A binder for the head-tail adaptor of a Butyricicoccus phage faced a mixed chemical problem. The site set aromatic and aliphatic side chains, which are best shielded from water, among charged ones, which are costly to bury without a partner.

The target sequence was: MRFVDLTLVSKPNTEGKLDADGYPIPDETSTEVYAEMGEVKRLEFYEALRAGTRLSCVFRVRVPDYAGQTIVELDNKRYKVERAYSKDGEWMELNCSELPTAKGGVTDAKS

The starting design, a 64-residue minibinder, was: NNLTEAEYALIDYILDQLEEIYEELGVYGPVSYDNFMYMAELLKQGYSKEEAREMTKEAIRAAQ

Folding the sequences together gives this model.
Amino acid sequence: MRFVDLTLVSKPNTEGKLDADGYPIPDETSTEVYAEMGEVKRLEFYEALRAGTRLSCVFRVRVPDYAGQTIVELDNKRYKVERAYSKDGEWMELNCSELPTAKGGVTDAKS
Amino acid sequence: NNLTEAEYALIDYILDQLEEIYEELGVYGPVSYDNFMYMAELLKQGYSKEEAREMTKEAIRAAQ
Repeated sequence: MRFVDLTLVSKPNTEGKLDADGYPIPDETSTEVYAEMGEVKRLEFYEALRAGTRLSCVFRVRVPDYAGQTIVELDNKRYKVERAYSKDGEWMELNCSELPTAKGGVTDAKS
Repeated sequence: NNLTEAEYALIDYILDQLEEIYEELGVYGPVSYDNFMYMAELLKQGYSKEEAREMTKEAIRAAQ
């Protein structure tokens, strides 16, 4: 069982808008939450490679900490939330897929 | 398409190295597809196992 500080990323629909002080509203907001990281088995890795698909992984966060974010980040790596589900009402299970890292252009990558 | 025994052995080798590298660097996430493919490509290009491992470790360290 491994616990991590997971970043939940929101992309509000506010492009081009300004806040009350005249500053641009960020196109992303984030919060750091306590998470349990699900273990990825090698069989799942083999299956993903055979299918040519990016590896799926699981994070579990507290239900009050989750606000429906569609992107999460760990170790400067981003994952897309494919499904969010809570069986017990206390923990939200996030089934995620790895997002590609931009090649050759670190300046195009924003965390 | 089924993987050959040689392909499984290569995949296992790369995964073993990445797990060690992650522990050495304090990386907590699961082994990433991008890091796997980076090392796999280096080996395919003919780098030695030692060279590919060190190049991969440096690439992962730089991305932290």

All structures and binding outcomes here were computed, with no measured affinities behind them.

The binder's first helix lay against the target's Arg42, Phe45, Tyr46 and Leu49. The following loop ran past the target's Asp75, and the second helix met its Arg54, Lys77 and Glu98. Each round edited the reference, the best design so far. Throughout, edited residues are the binder's and the partners they touched are the target's.

Round 1 combined Gly29→Glu, Val31→Gln and Asp34→Glu. Gly29 had a backbone hydrogen bond to Asp75, Val31 grazed Phe45 and Leu55, and Asp34 formed salt bridges with Arg54 and Lys77 and hydrogen bonds with Glu98 and Thr101. The variant underperformed in silico and could not be placed reliably on the target. A longer acid may have disturbed this polar network, but the edits could not be separated.

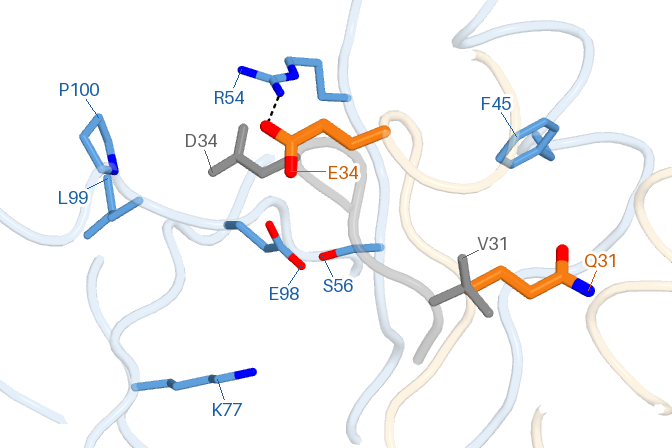
Asp34→Glu and Val31→Gln near the target's Phe45, Arg54, Lys77 and Glu98, with old side chains gray, new ones orange and target residues blue. In every panel, a dashed line is a polar contact in that particular model; the text follows the consensus of the predictions, so the two can differ.

Round 2 made Asn1→Ser, Ala6→Ser and Tyr33→Ile. Asn1 brushed Arg50, Ala6 had no lasting contact, and Tyr33 rested on Leu49 and Arg54, its backbone bonded to Glu98. Predicted affinity increased, and the variant became the reference. Ile33 kept the backbone bond and packed against Phe45, Leu49 and Glu98, while the serines added no contacts. A compact hydrocarbon probably suited this patch better than a phenol.

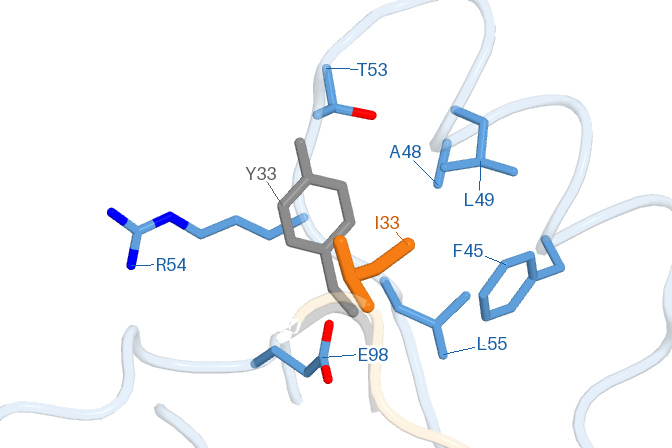
Tyr33→Ile beside the target's Phe45, Leu49, Arg54 and Glu98.

Round 3 paired Asp12→Glu with Ala59→Tyr. Asp12 held a salt bridge to Arg42 and a hydrogen bond to Tyr46, while Ala59 scarcely reached Val106. The result was a much poorer predicted binder, with no dependable pose. The extra methylene may have misplaced the carboxylate, or tyrosine may have crowded the binder's third helix.

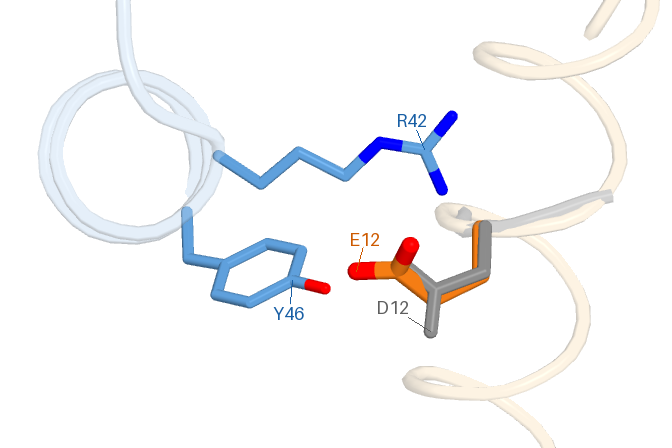
Asp12→Glu by the target's Arg42 and Tyr46, with the variant overlaid on the earlier design's pose.

Round 4 tried Ser32→Thr and Ala59→Ile. Ser32 lightly touched Phe45, Lys77 and Glu98, and Ala59 skimmed Val106. Predicted affinity decreased sharply, and no trustworthy complex emerged. The sparse original contacts offered little explanation, although both enlargements of position 59 had now accompanied a lost pose.

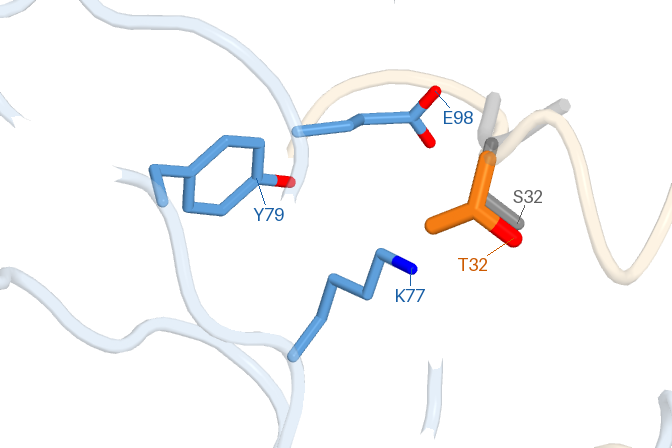
Ser32→Thr near the target's Lys77, Tyr79 and Glu98, superimposed on the earlier design's pose.

Round 5 brought Ser1→Asn and Leu3→Phe to the N-terminal loop. Both old residues grazed Arg50, and Leu3 also brushed Tyr46. This design outperformed the reference in silico and replaced it. Asn1 remained marginal, but Phe3 settled against Leu49 and Arg50. A broad ring can cover both a leucine and the flank of an arginine, which plausibly explained the gain.

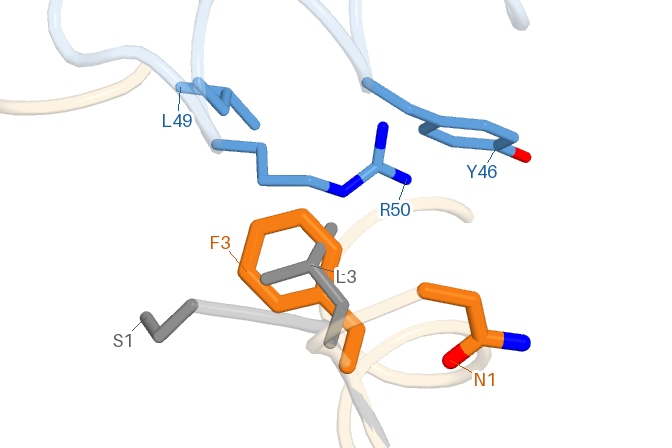
Leu3→Phe and Ser1→Asn alongside the target's Tyr46, Leu49 and Arg50.

Round 6 applied Phe3→Leu and Ile33→Tyr. Phe3 lay on Leu49 and Arg50, and Ile33 on Phe45, Leu49 and Glu98. The variant underperformed badly in silico. Leu3 retained only Arg50, and Tyr33 kept Leu49 and the backbone bond to Glu98 but left Phe45. Thinner coverage of the nonpolar patch was the likely cost.

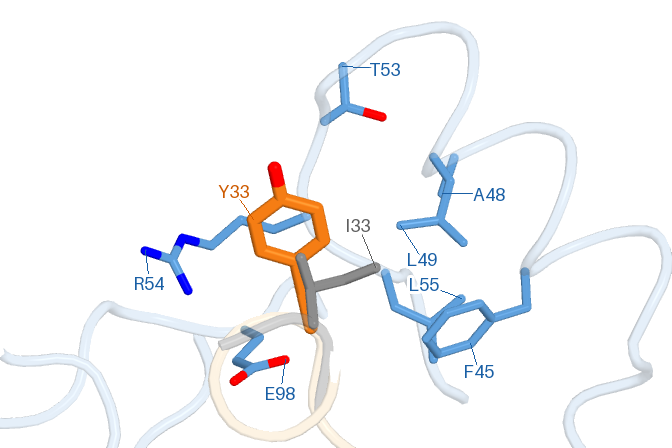
Ile33→Tyr among the target's Phe45, Leu49, Arg54 and Glu98.

In round 7 the edits were Phe3→Arg, at the contact with Leu49 and Arg50, and Leu15→Phe, where leucine nestled against Arg42 and Phe45. Predicted affinity decreased steeply, and the pose became uncertain. Arg3 might have been repelled by the target's Arg50, and Phe15 might have fitted poorly in the leucine's space.

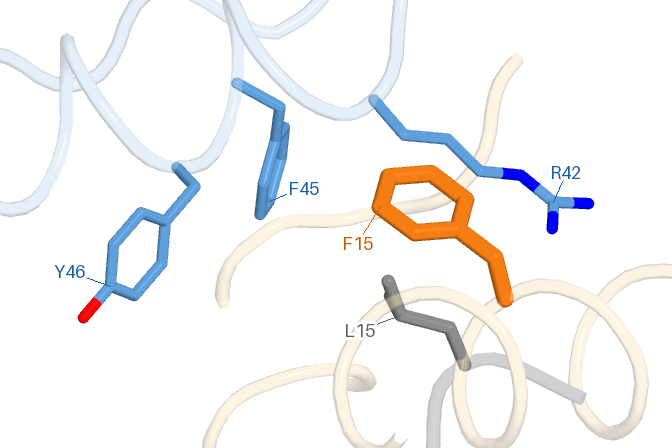
Leu15→Phe next to the target's Arg42, Phe45 and Tyr46.

Round 8 introduced Ser32→Tyr and Met55→Tyr. Ser32 now rested on Lys77, while Met55 had no regular partner. This was a far poorer predicted binder. Tyr32 reached Lys77, Tyr79 and Glu98, and Tyr55 stayed off the target, but the binder lost backbone bonds from Tyr28 to Arg2 and from Gly29 to Asp75. The added bulk may have displaced the loop, outweighing the new packing.

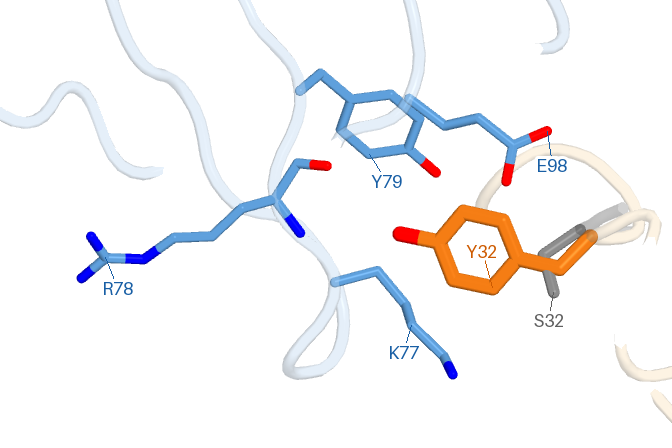
Ser32→Tyr with the target's Lys77, Arg78, Tyr79 and Glu98.

Round 9 made the single edit Tyr8→Gln, in the first helix. The tyrosine packed against Tyr46 and hydrogen-bonded to Arg50. Predicted affinity decreased. Gln8 only skimmed Tyr46 and lost the bond, suggesting that a flexible amide could replace neither the ring's surface nor the hydroxyl's reach.

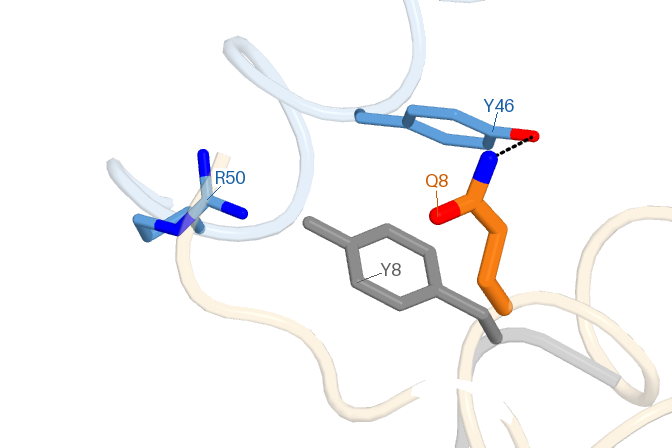
Tyr8→Gln facing the target's Tyr46 and Arg50.

Round 10 combined Tyr28→Glu and Asn35→Asp. Tyr28 bonded through its backbone to Arg2 and Asp75, and Asn35 had no persistent contact. A better predicted binder resulted and became the reference. Glu28 preserved those bonds and packed against Val4, despite sitting near the like-charged Asp75. Asp35 formed a salt bridge with Lys77, which also gained a hydrogen bond from the binder's Tyr22. Better pairing of that lysine may have helped, though neither edit was tested alone.

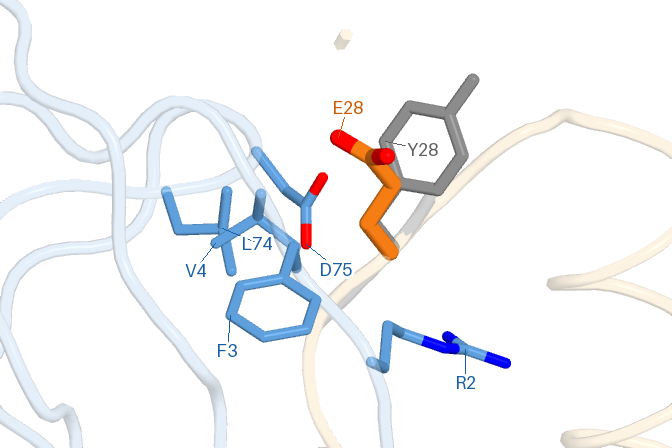
Tyr28→Glu near the target's Arg2, Val4, Leu74 and Asp75.

Round 11 tested Val27→Ala and Ala63→Arg. Val27 leaned on Asp75, and Ala63 was in faint contact with Asn76. Predicted affinity was essentially unchanged, so the reference stayed. Ala27 still touched Asp75, while Arg63 packed against the like-charged Lys77. The binder's Pro30 and Asp34 gained contacts and its Gln64 lost a bond to Asn76, so gains and losses perhaps cancelled.

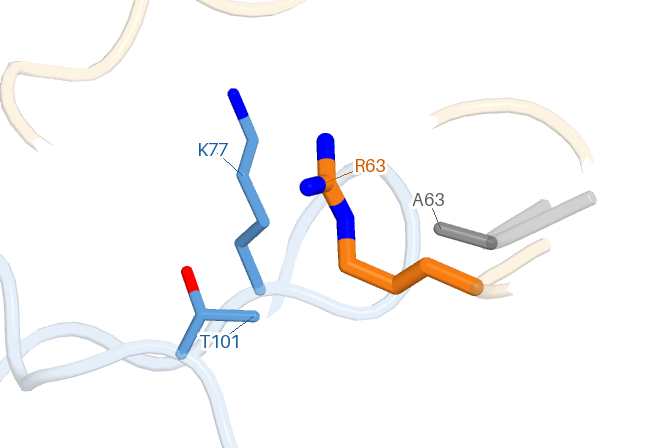
Ala63→Arg beside the target's Lys77 and Thr101.

Round 12 made Glu28→Lys, Phe36→His and Gln64→Phe. Glu28 touched Arg2, Val4 and Asp75, Phe36 covered Phe45 and Leu49, and Gln64 had a backbone bond to Asn76. The variant underperformed by a wide margin in silico. Lys28 kept the glutamate's contacts, His36 lost Leu49, and Phe64 traded the bond for packing on Asp75 and Asn76. A smaller, more polar ring on the hydrophobic patch was one plausible cause.

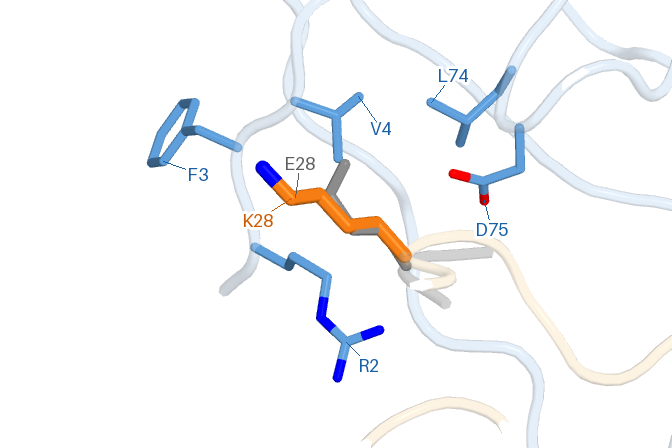
Glu28→Lys by the target's Arg2, Val4, Leu74 and Asp75.

Round 13 changed only Met55→Ile, at a third-helix position with no stable target contact. The variant performed about equally in silico and was not kept. Ile55 also stayed clear of the target, which probably explained the indifference, although the binder's Asp34 regained a salt bridge to Arg54.

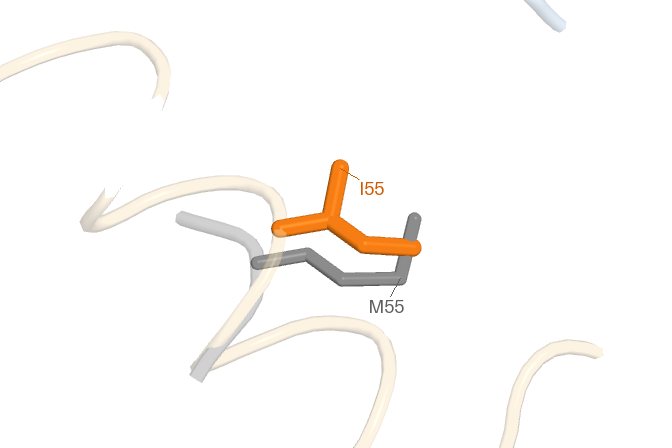
Met55→Ile, with no target residue near enough to be drawn.

Round 14 made Gly29→Ser in the loop, where the glycine offered a backbone bond to Asp75. Predicted affinity increased, giving a new reference. Ser29 kept that bond, packed against Leu74 and Asp75, and hydrogen-bonded to Lys77, which the binder's Tyr22 released. The neighbouring Pro30 gained contact with the target's Met37. A small hydroxyl side chain apparently filled unused space and found a partner there.

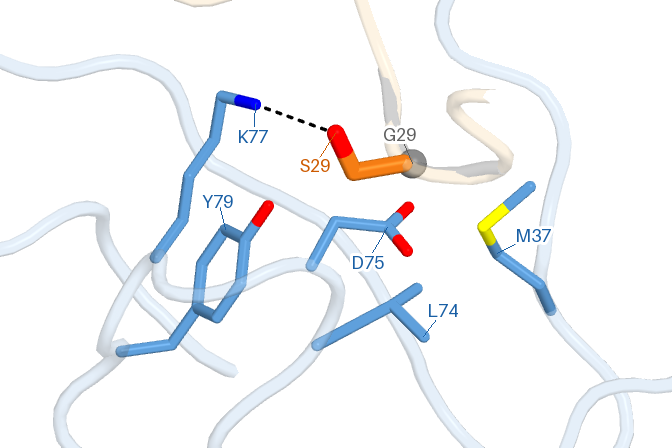
Gly29→Ser amid the target's Met37, Leu74, Asp75 and Lys77.

Round 15 paired Val27→Lys with Glu28→Val. Val27 lay against Asp75, while Glu28 touched Val4 and bonded to Arg2 and Asp75. The design was a poorer predicted binder. Lys27 packed on Asp75 without forming a salt bridge, and Val28 added Leu74 but lost Arg2. The binder's Ala63 and Gln64 also let go of Asn76, so lost backbone bonds may have outweighed the extra packing.

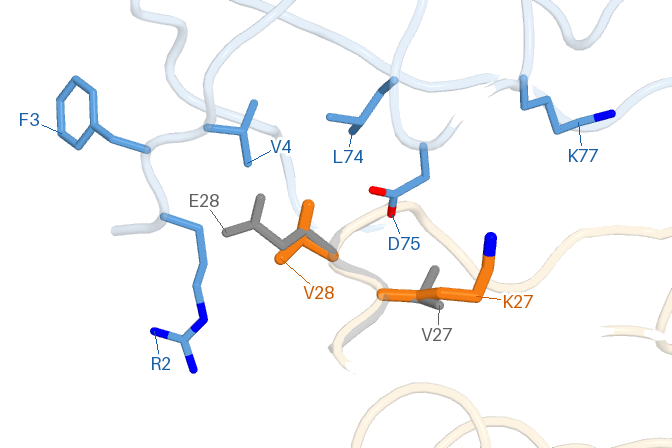
Glu28→Val and Val27→Lys near the target's Arg2, Val4, Leu74 and Asp75.

Round 16 combined Leu15→Glu, Tyr22→Arg and Val31→Trp. Leu15 sat against Arg42 and Phe45, Tyr22 grazed Lys77, and Val31 now packed on Phe45. Predicted affinity decreased greatly, leaving no credible pose. Placing both a charge and a bulky indole beside Phe45 could have disrupted the nonpolar centre.

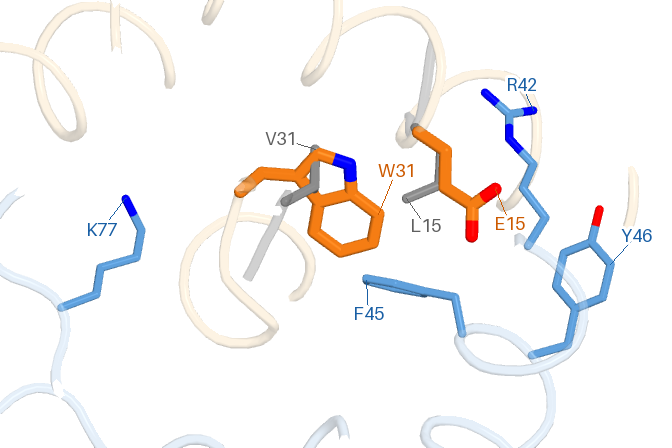
Leu15→Glu and Val31→Trp near the target's Arg42, Phe45 and Tyr46, overlaid on the earlier design's pose.

Round 17 tried Ile11→Glu and Leu15→Tyr. Ile11 covered Tyr46 and Leu49, and Leu15 covered Arg42 and Phe45. The variant underperformed severely in silico and found no settled position. Burying a carboxylate against nonpolar residues was probably costly, and the tyrosine may have been too large.

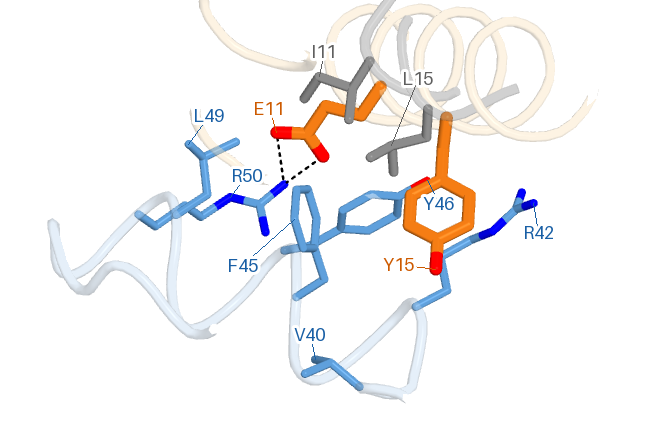
Leu15→Tyr and Ile11→Glu opposite the target's Arg42, Phe45, Tyr46 and Leu49.

Round 18 made Leu15→Met, again at Arg42 and Phe45, and Asp35→Arg, where the aspartate by now only brushed Lys77. A much poorer predicted binder emerged, its placement unreliable. Methionine may have lacked leucine's branched fit, or Arg35 may have been repelled by the target's Lys77.

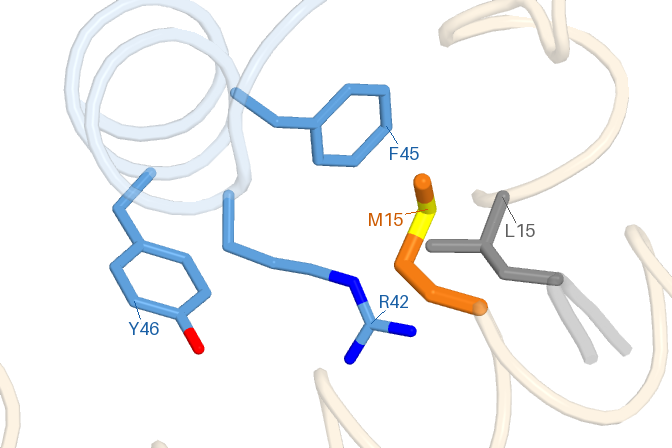
Leu15→Met with the target's Arg42, Phe45 and Tyr46.

Round 19 made Phe3→Leu alone, removing the ring that lay on Leu49 and Arg50. Predicted affinity decreased. Leu3 merely grazed Tyr46, and the binder's Glu28 lost its bond to Arg2. This isolated the benefit of phenylalanine, and the larger drop in round 6 hinted that Ile33 mattered too, though the backgrounds differed.

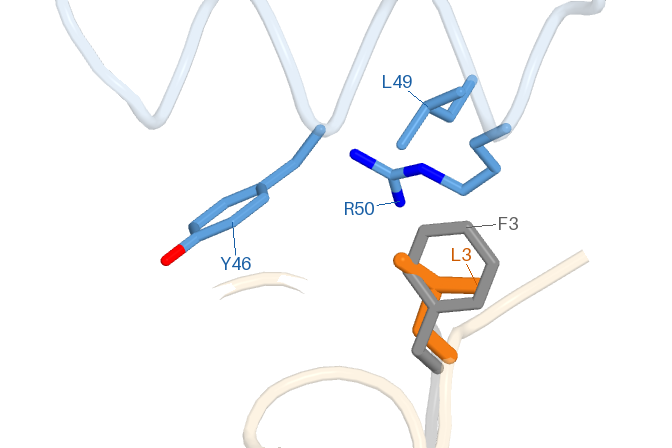
Phe3→Leu beside the target's Tyr46, Leu49 and Arg50.

The best design came from round 14 and carried Leu3→Phe, Ala6→Ser, Tyr28→Glu, Gly29→Ser, Tyr33→Ile and Asn35→Asp. It was a far better predicted binder than the start, with a confidently modelled interface.

Its sequence was: NNFTESEYALIDYILDQLEEIYEELGVESPVSIDDFMYMAELLKQGYSKEEAREMTKEAIRAAQ

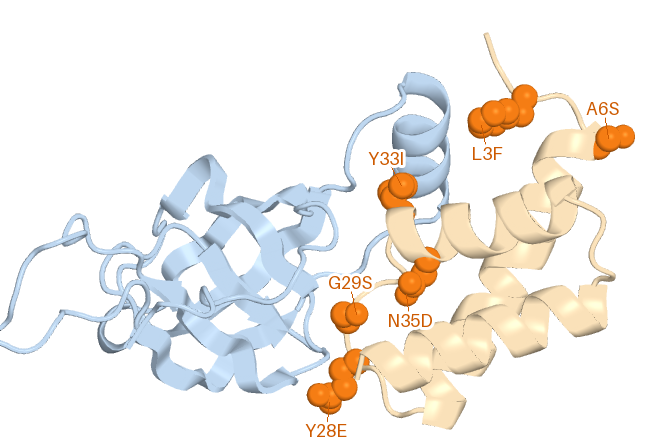
The whole final complex, with the target pale blue, the binder pale orange and side chains that differ from the start as orange spheres.

The predictions favored a binder that covered the target's Phe45, Tyr46 and Leu49 with well-fitted hydrophobic side chains: aromatics at binder positions 3, 8 and 36, and branched aliphatics at 11, 15, 31 and 33. Around these, the binder's Asp12, Asp16 and Glu19 paired with the target's Arg42, and its Asp34 with Arg54 and Thr101. The binder's loop fared best with backbone bonds to the target's Arg2 and Asp75 and a serine at 29 reaching Lys77, while its C-terminus held Asn76. Single edits directly supported Phe3, Tyr8 and Ser29.

The predictions disfavored charged or more polar residues on the hydrophobic patch, any tested replacement of the binder's Leu15, larger residues at its positions 32 and 59, and arginine at 3 or 35, near the target's own cations. Those warnings rested on combined edits, so each remained an inference.